The target is a DUF2383 domain-containing protein from Calditrichota bacterium.

Target sequence: MRYEKIKSIIDHAREFHRMIAEYYHTQSDLADIPRVKMLLEYLEHHERSIEKILSDYETDAAQKVLKSWSKYSPCEQKLEELRKMLNNPATNEEEIVRQAIVMDDCLLDLYRQLAKQTDNSSVKEILENMLSLEEHELRNLVRDSLRLYEL

Starting binder sequence: MKLLRKALKKLSKEKLQDILDDFNYWEEKYAGYSEEEKKLGWNAALNVALQGASYALSNNSKAFKAVLKEADLLTPEEQFEIGKEIVIELIAEH

The predicted pose of the binder on its target:
């Protein structure tokens, strides 16, 4: 456990979203099945939009908040595990959904850990919003993918 | 979706226009597809509106959770249509 600047912590979260978005983008370009391509484009869009919101927060947040220090456990091992997963491309819609669920779980763990460890209440509120957003998106993804299998 | 409107009303015209552009992009992209396929586009556009609400409520996570619960009461098609109408109306009020 060490202290990191809030800006650096948010930058790490943005890097996670960016890496995942790039993976979905690459797989979308390679996909031949229209429904698989559509799902990957949706997933890429979701990740890039969240990265944008975190970027907007950094632009608008007071520099005093961004330069403050918080307890932070580096997520380097989870980042490495994520990178290994991203090198194993999906071959069908079921596998893509399963990978998306795993990646969302990694992000949920990241946001839960950061929200627990930060002393800054305004940062905690932002992290809680990101957590709620990812949880909401995960529920929608699972719900919609189950309907695909019923037909 | 009173709570979503209340949150989005806090956004600048520029951010509201970005959200509307996203609604229009996804609607056009999936025009001519089946209803099941259109759900992906509806959810994609709605995600941007919900993310805008999260930004507008960056200091009030309880209020944001209420926005999400409100949205969950509607189908994806209803959320998309009502969400787009809200954004259009808010832009016109600026």
């Amino acid at each position: 456990m060490r202290y990191e600047k809030i800006k650096s912590i948010i930058d790490h979260a943005r890097e996670f979203h960016r890496m995942i978005a790039e993976y979905y983008h690459t797989q979308s370009d390679l996909a031949d099945i229209p429904r698989v391509k559509m799902l990957l484009e949706y997933l890429e869009h979701h990740e890039r939009s969240i990265e944008k919101i975190l970027s907007d927060y950094e632009t608008d947040a007071a520099q005093k908040v961004l330069k403050s220090w918080s307890k932070y456990s580096p997520c380097e091992q989870k980042l490495e595990e994520l990178r290994k997963m991203l090198n194993n491309p999906a071959t069908n819609e079921e596998e893509i959904v399963r990978q998306a669920i795993v990646m969302d779980d990694c992000l949920l763990d990241l946001y839960r850990q950061l929200a627990k460890q930060t002393d800054n209440s305004s940062v905690k509120e932002i992290l809680e919003n990101m957590l709620s957003l990812e949880e909401h998106e995960l529920r929608n993804l699972v719900r919609d993918s189950l309907r695909l299998y019923e037909l | 979706m009173k709570l979503l409107r209340k949150a989005l009303k806090k956004l600048s015209k520029e951010k509201l226009q970005d959200i509307l552009d996203d609604f229009n992009y996804w609607e056009e992209k999936y025009a001519g597809y089946s209803e099941e396929e259109k759900k992906l586009g509806w959810n994609a556009a709605l995600n941007v509106a919900l993310q805008g609400a999260s930004y507008a409520l960056s200091n009030n996570s309880k209020a944001f959770k209420a926005v999400l619960k409100e949205a969950d009461l509607l189908t994806p098609e209803e959320q998309f249509e009502i969400g787009k109408e809200i954004v259009i109306e808010l832009i016109a009020e600026h």

Every structure here is predicted, and every binding outcome is computed from those structures rather than measured.

## Round 1: position 37

By the model's reckoning, changing E to D at position 37 gives as good a binder as the starting design. In the binder's third helix, E37 rests against target M38. The shorter D37 keeps that contact and adds a salt bridge to target R35, while binder A44 loses its backbone hydrogen bond to target H45. The new charge pair brings no net benefit, and the starting design remains the parent sequence.

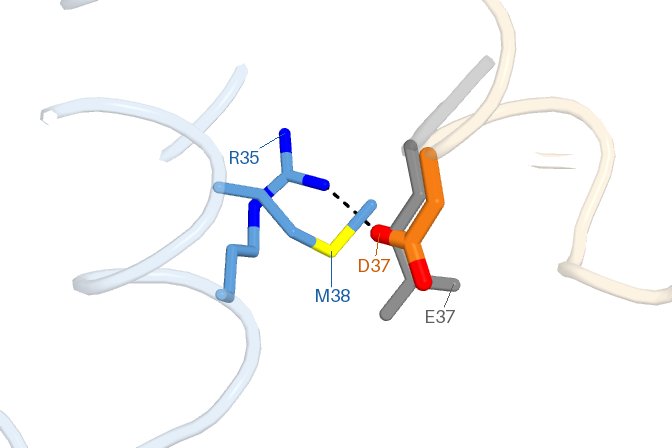
E to D at position 37 beside target R35 and M38, with the old side chain in gray, the new one in orange and target residues in blue. Only one of the repeated predictions is pictured each time, with dashes for its possible hydrogen bonds; some don't hold up in repeat predictions, and the text doesn't count them.

## Round 2: position 51

With Q to L at position 51, predicted affinity stays about level. Q51, also in the third helix, lies against target S49, I53 and L133. Leucine keeps these partners and reaches target I50 and M130, and binder L50 and L68 now meet target L133. A hydrophobic side chain looks well matched to these mostly nonpolar neighbors, yet the wider contact yields no advantage. The parent sequence keeps Q51.

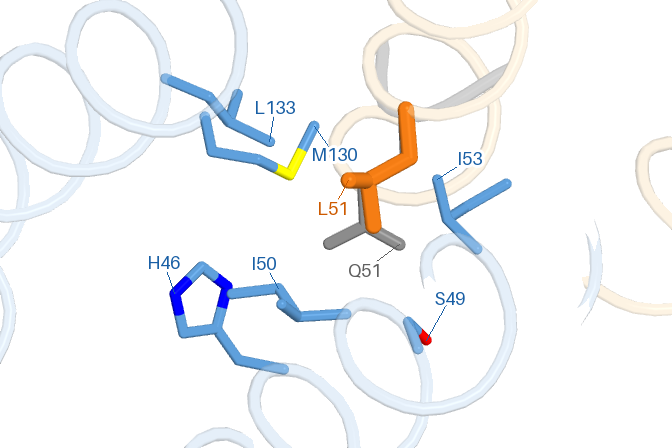
Q to L at position 51, with target H46, S49, I50, I53, M130 and L133.

## Round 3: position 55

The variant with Y to F at position 55 is expected to bind about as tightly as the parent sequence. Late in the third helix, Y55 lies against target D56 and D60 and hydrogen bonds to D60. Phenylalanine lacks the hydroxyl and loses the bond, but its ring meets both residues. The hydroxyl therefore seems dispensable, though Y55 stays.

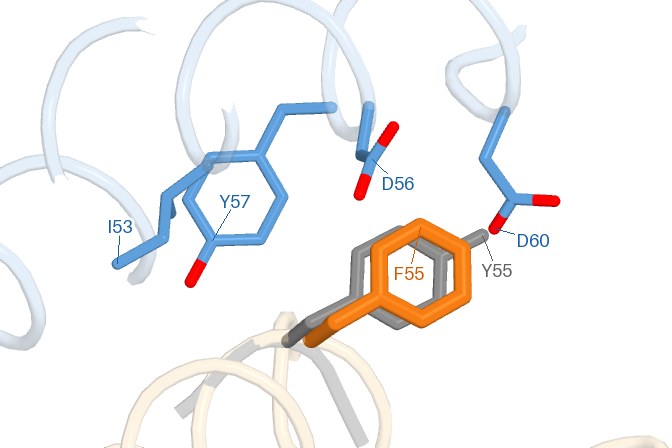
Y to F at position 55, with target I53, D56, Y57 and D60.

## Round 4: position 51

Carrying Q to A at position 51, the binder forms a stronger predicted interaction than the parent sequence does. Of glutamine's target partners, S49, I53 and L133, alanine retains only I53. Elsewhere, binder S58 gains a backbone-to-backbone hydrogen bond with target I126, and binder E36 loses its salt bridge to target R147.

Since glutamine and leucine perform alike and alanine does better, size seems to matter more than polarity here. A small side chain may let the helix settle more comfortably against the target. A51 joins the parent sequence.

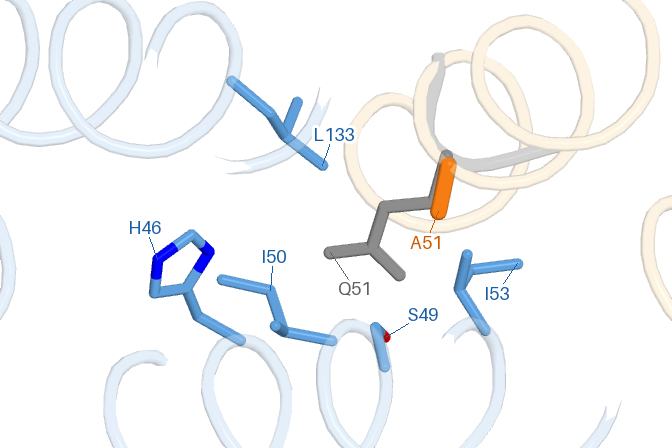
Q to A at position 51, with target H46, S49, I50, I53 and L133.

## Round 5: position 44

The model rates A to L at position 44 as a weaker binder than the new parent sequence. In the third helix, A44 sits against target Y42 and H45, with a backbone hydrogen bond to H45. L44 leaves H45, and both its contact and its backbone bond go to Y42.

Binder N43 gains a hydrogen bond to target D144, but binder L40 parts from target L39, and binder K15 loses both its salt bridge to target D56 and its like-charge approach to target K52. Such scattered changes suggest that the added bulk shifts the binder. A44 is retained.

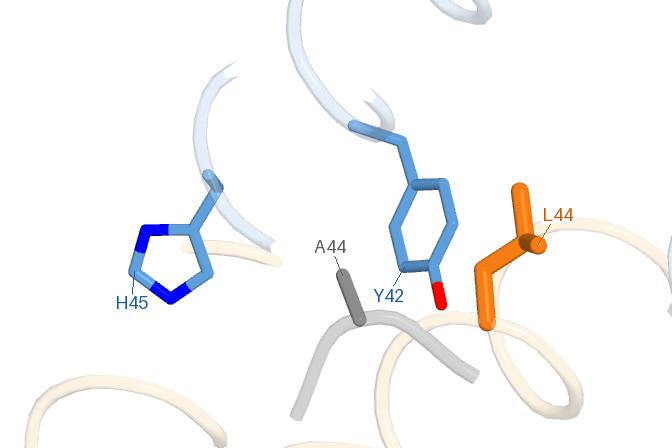
A to L at position 44, with target Y42 and H45.

## Round 6: position 72

Computed affinity is essentially unchanged by D to I at position 72. From the fourth helix, D72 hydrogen bonds to target H136. Isoleucine cannot make that bond and only grazes the histidine, while binder L50 comes into contact with it. Either the bond contributes little or the new contact offsets its loss. The parent sequence keeps D72.

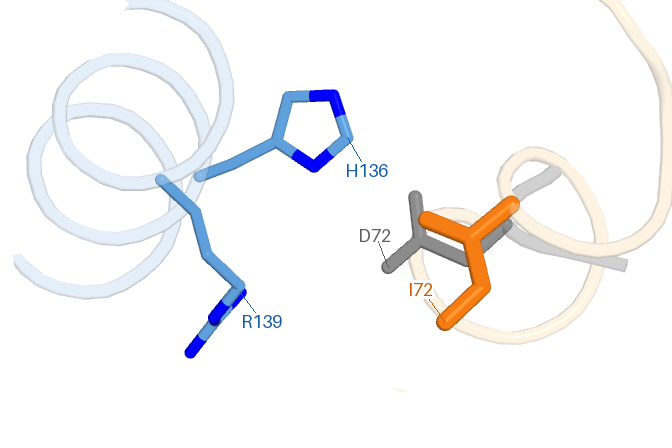
D to I at position 72, with target H136 and R139.

## Round 7: position 44

With A to V at position 44, the binder is predicted to hold the target less tightly than the parent sequence. Valine keeps alanine's contacts with target Y42 and H45 but loses the backbone hydrogen bond to H45. Binder W26 also loses a hydrogen bond to H45, binder L40 leaves target M38, and binder K15 moves away from target K52. Binder N43 again gains a bond to target D144.

Even a modest increase in size seems unwelcome, and valine's branched side chain also suits a helix less well than alanine. A44 stays.

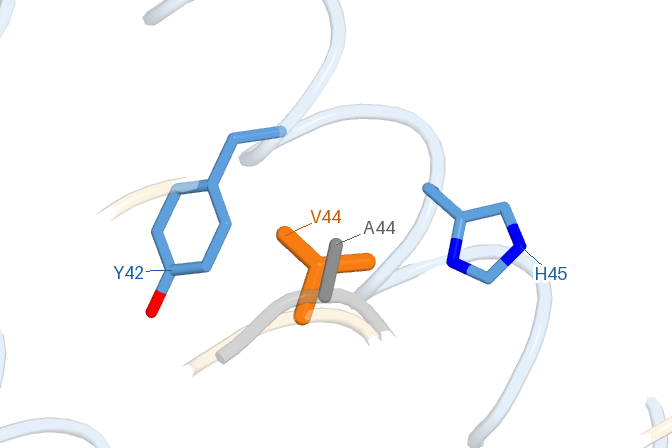
A to V at position 44, with target Y42 and H45.

## Round 8: position 26

Changing W to Q at position 26 gives a modelled interaction stronger than that of the parent sequence. From the second helix, W26 lies against target E41 and H45 and hydrogen bonds to H45. Glutamine only brushes H45, and binder A44 loses its backbone bond to that residue.

The contacts do not explain the gain, since they only diminish. Possibly the bulky indole is awkward beside these polar target residues, and a flexible, neutral amide is easier to accommodate. Q26 is carried forward alongside A51.

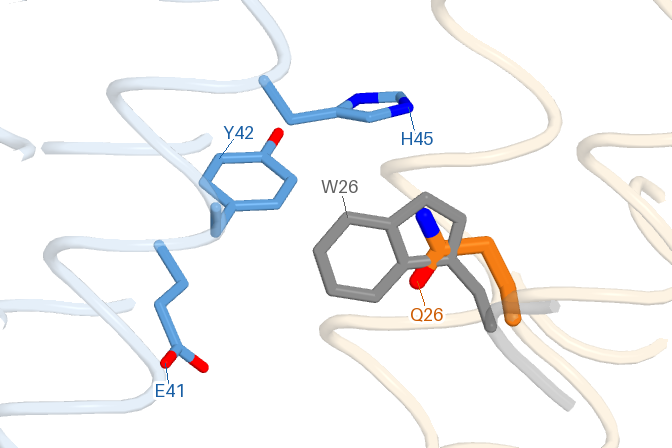
W to Q at position 26, with target E41, Y42 and H45.

## Round 9: position 76

In the model, P to E at position 76 makes as good a binder as the updated parent sequence. P76, in the fifth helix, has no consistent contact with the target. Glutamate forms a salt bridge with target R147 but also comes close to the negatively charged target D144. Attraction and repulsion may cancel, and P76 remains.

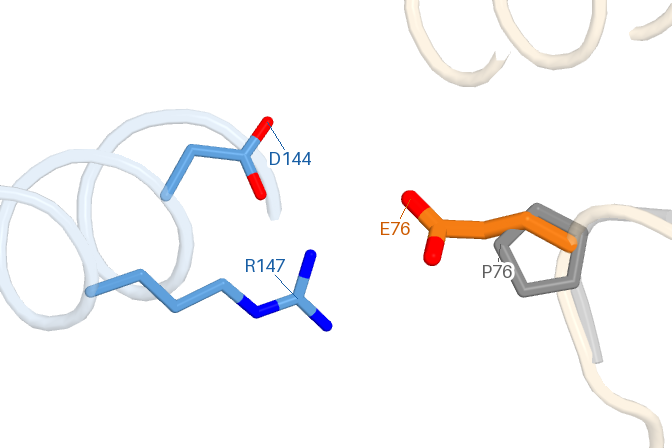
P to E at position 76, with target D144 and R147.

## Round 10: position 48

Predicted affinity holds steady under V to T at position 48. In the parent sequence, this third-helix valine only skims target H45 and S49. Threonine has a similar shape, and its hydroxyl allows a hydrogen bond to H45. That bond may merely repay the cost of taking the hydroxyl out of water. V48 is kept.

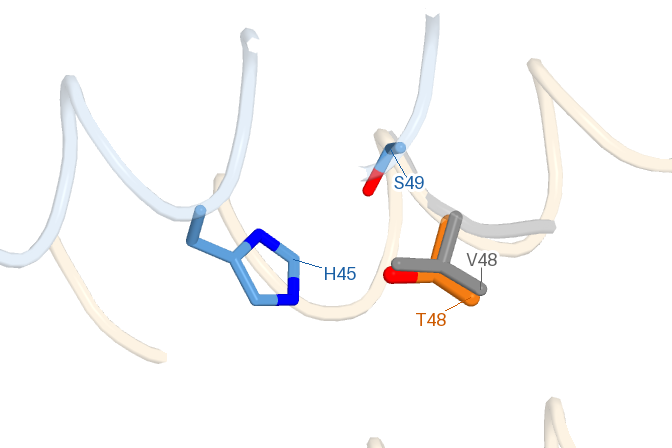
V to T at position 48, with target H45 and S49.

## Round 11: position 44

Tried with Q26 now in place, A to L at position 44 is expected to bind less tightly than the parent sequence. In this background A44 contacts only target Y42, whereas leucine reaches both Y42 and H45. The extra contact does not help, and removing the tryptophan has evidently not made leucine acceptable. All the results at this position are consistent with a tight spot that favors a small side chain, and A44 stays.

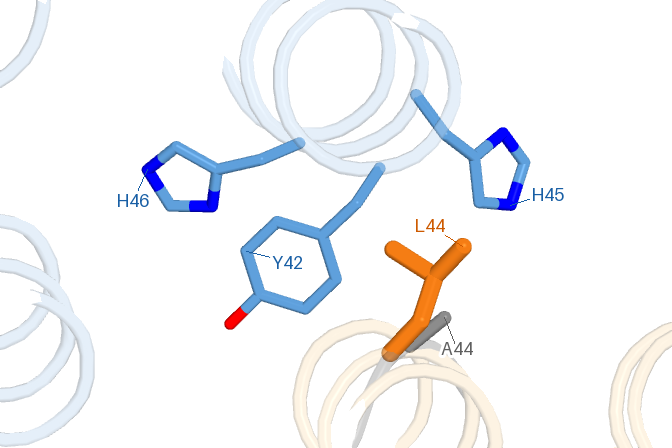
A to L at position 44, with target Y42, H45 and H46.

## Round 12: position 47

Carrying N to Q at position 47, the binder matches the parent sequence in computed binding strength. From the third helix, N47 hydrogen bonds to target Y42 and E137. The longer glutamine preserves both bonds and also rests against target Y42 and H46, while binder A44 regains contact with target H45. Either amide appears able to link these parts of the target, with no reward for the extra reach. N47 is retained.

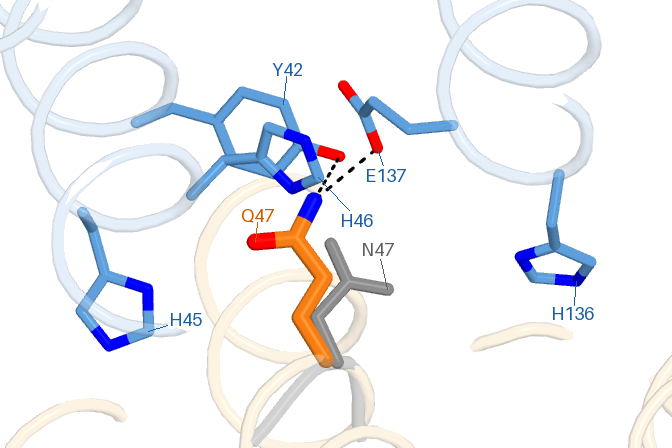
N to Q at position 47, with target Y42, H45, H46, H136 and E137.

## Round 13: position 26

By the model's estimate, Q to D at position 26 makes a far weaker binder than the parent sequence. Both side chains make only glancing contact with target H45, but in the variant binder D22 loses its hydrogen bond to that histidine.

Local contacts hardly account for so large a drop. Charge is a plausible cause: unlike tryptophan or glutamine, aspartate puts a negative group one helical turn from binder D22 and in the vicinity of target E41. It is also a poorer helix former. The parent sequence keeps Q26.

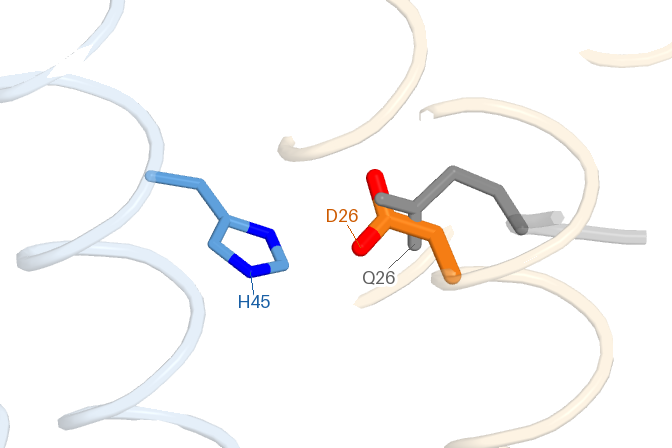
Q to D at position 26, with target H45.

## Round 14: position 64

Under F to H at position 64, modelled affinity stays about where it was. F64, in the fourth helix, lies against target N129, S132 and L133. Histidine gives up S132, keeps the others and hydrogen bonds to N129, while binder S54 gains contact with target L133. This partly polar patch seems to accept either ring, and F64 remains.

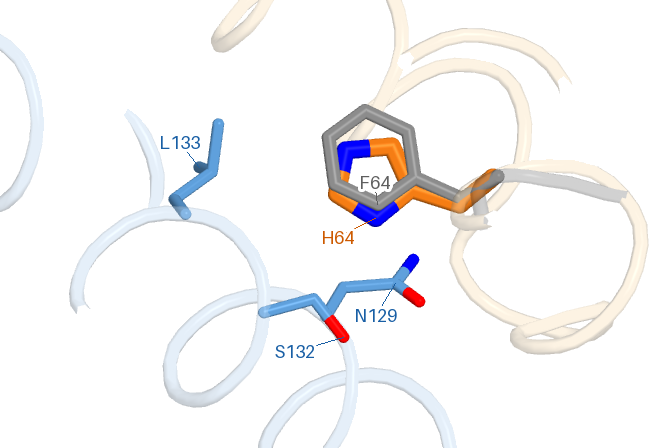
F to H at position 64, with target N129, S132 and L133.

## Round 15: position 65

The variant with K to L at position 65 is predicted to bind about as well as the parent sequence. In the fourth helix, K65 only grazes target E128 and S132, and leucine has just a faint contact with S132. The lysine forms no salt bridge with E128, which may be why losing its charge costs nothing evident. K65 stays.

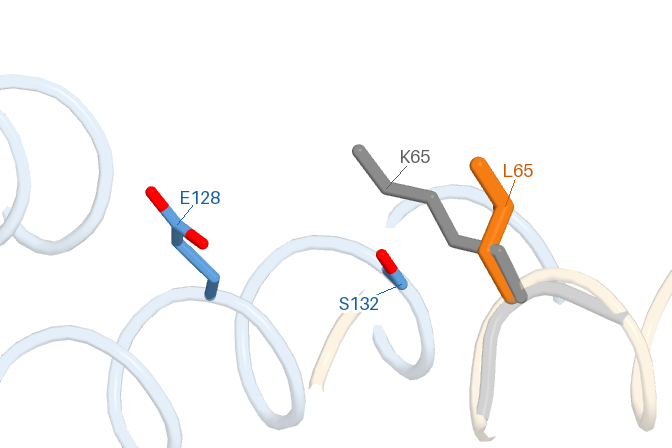
K to L at position 65, with target E128 and S132.

## Round 16: position 60

With N to Q at position 60, the computed interaction is on a par with that of the parent sequence. N60 sits in the loop between the third and fourth helices and lightly touches target E125 and N129. Glutamine brushes only E125. Neither amide engages the target firmly, so the position appears peripheral. N60 is kept.

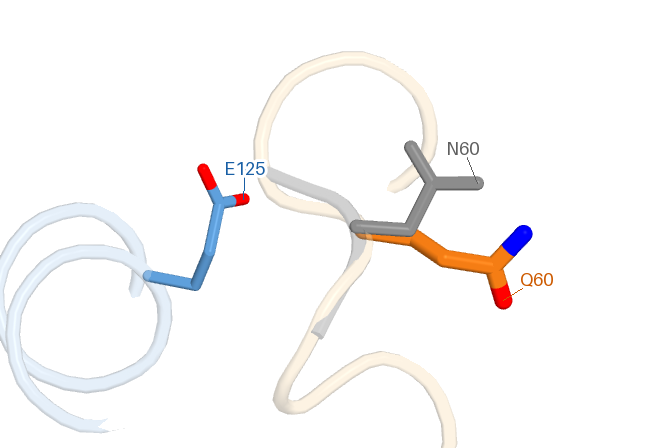
N to Q at position 60, with target E125.

## Round 17: position 68

The model judges L to E at position 68 to be as good a binder as the parent sequence. From the fourth helix, L68 rests against target S132 and H136. Glutamate keeps both contacts and adds a hydrogen bond to S132, which binder K65 now also meets. These polar target residues seem to tolerate an acid as readily as a hydrophobic side chain. L68 remains.

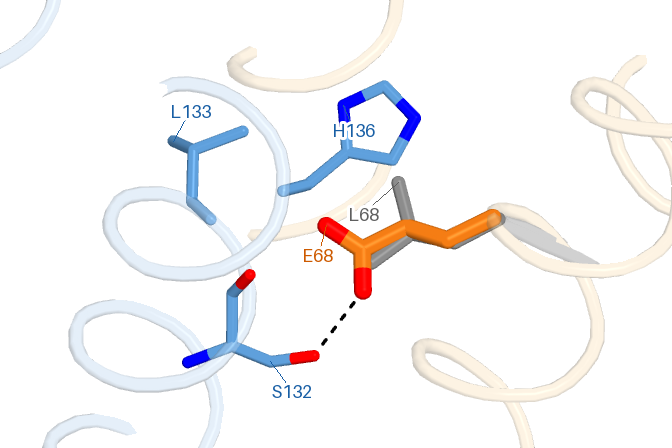
L to E at position 68, with target S132, L133 and H136.

## Round 18: position 57

Predicted affinity falls under L to R at position 57. At the end of the third helix, L57 makes a backbone hydrogen bond to target N129, and arginine makes the same bond, so the contacts leave the decline unexplained. Leucine may help hold this part of the binder in shape, a role a long, charged side chain would fill poorly. L57 is retained.

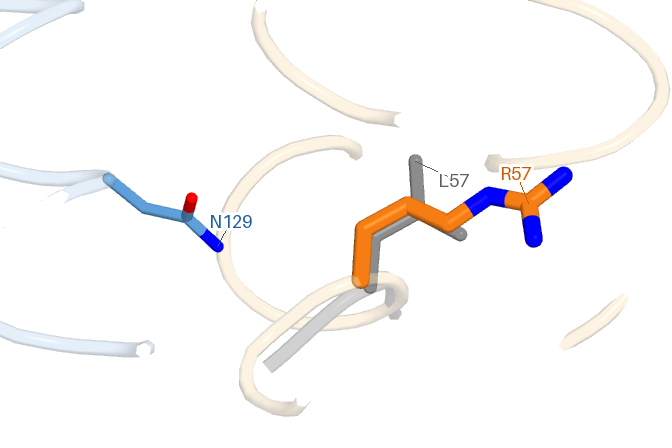
L to R at position 57, with target N129.

## The resulting design

The best design overall carries Q to A at position 51 and W to Q at position 26. It is predicted to bind more tightly than the starting design, and its interface is modelled with confidence.

Final binder sequence: MKLLRKALKKLSKEKLQDILDDFNYQEEKYAGYSEEEKKLGWNAALNVALAGASYALSNNSKAFKAVLKEADLLTPEEQFEIGKEIVIELIAEH

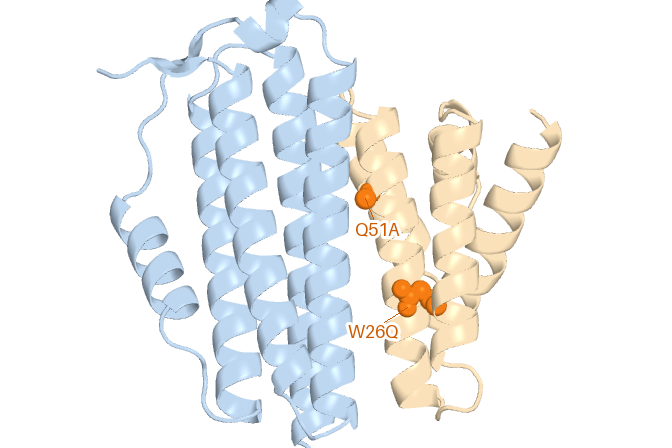
The whole final complex, with the target in pale blue, the binder in pale orange and the side chains that differ from the start as orange spheres.

## What the predictions favor

The binder's third helix carries much of the modelled interface. Binder L40 lies against target M38, L39 and Y42, with binder Y30, Y33 and E37 also around M38, and N43 and A44 against Y42. Binder N47 links target Y42 and E137, while A51 and Y55 meet target I53. Further along, binder S54, L57, S58 and S61 hydrogen bond to target N129, I126 or E125, largely through backbone groups. The fourth helix covers target N129, S132, L133 and H136, and from the second helix, binder D22 bonds to target H45 and K29 pairs with target E41. Many of these binder positions are not mutated here, so their side-chain preferences remain open.

Among those tested, the predictions favor alanine at 44 and 51, neutral glutamine at 26, and leucine over arginine at 57. They accept either amide at 47, tyrosine or phenylalanine at 55, and phenylalanine or histidine at 64. Positions 37, 48, 60, 65, 68, 72 and 76 each tolerate the one alternative tried.

The changes to avoid are aspartate at 26 above all, then leucine or valine at 44 and arginine at 57. Added salt bridges, hydrogen bonds and hydrophobic contacts repeatedly leave predicted affinity level, whereas both gains come from smaller side chains. On this target, the predictions favor an uncrowded fit over extra contact.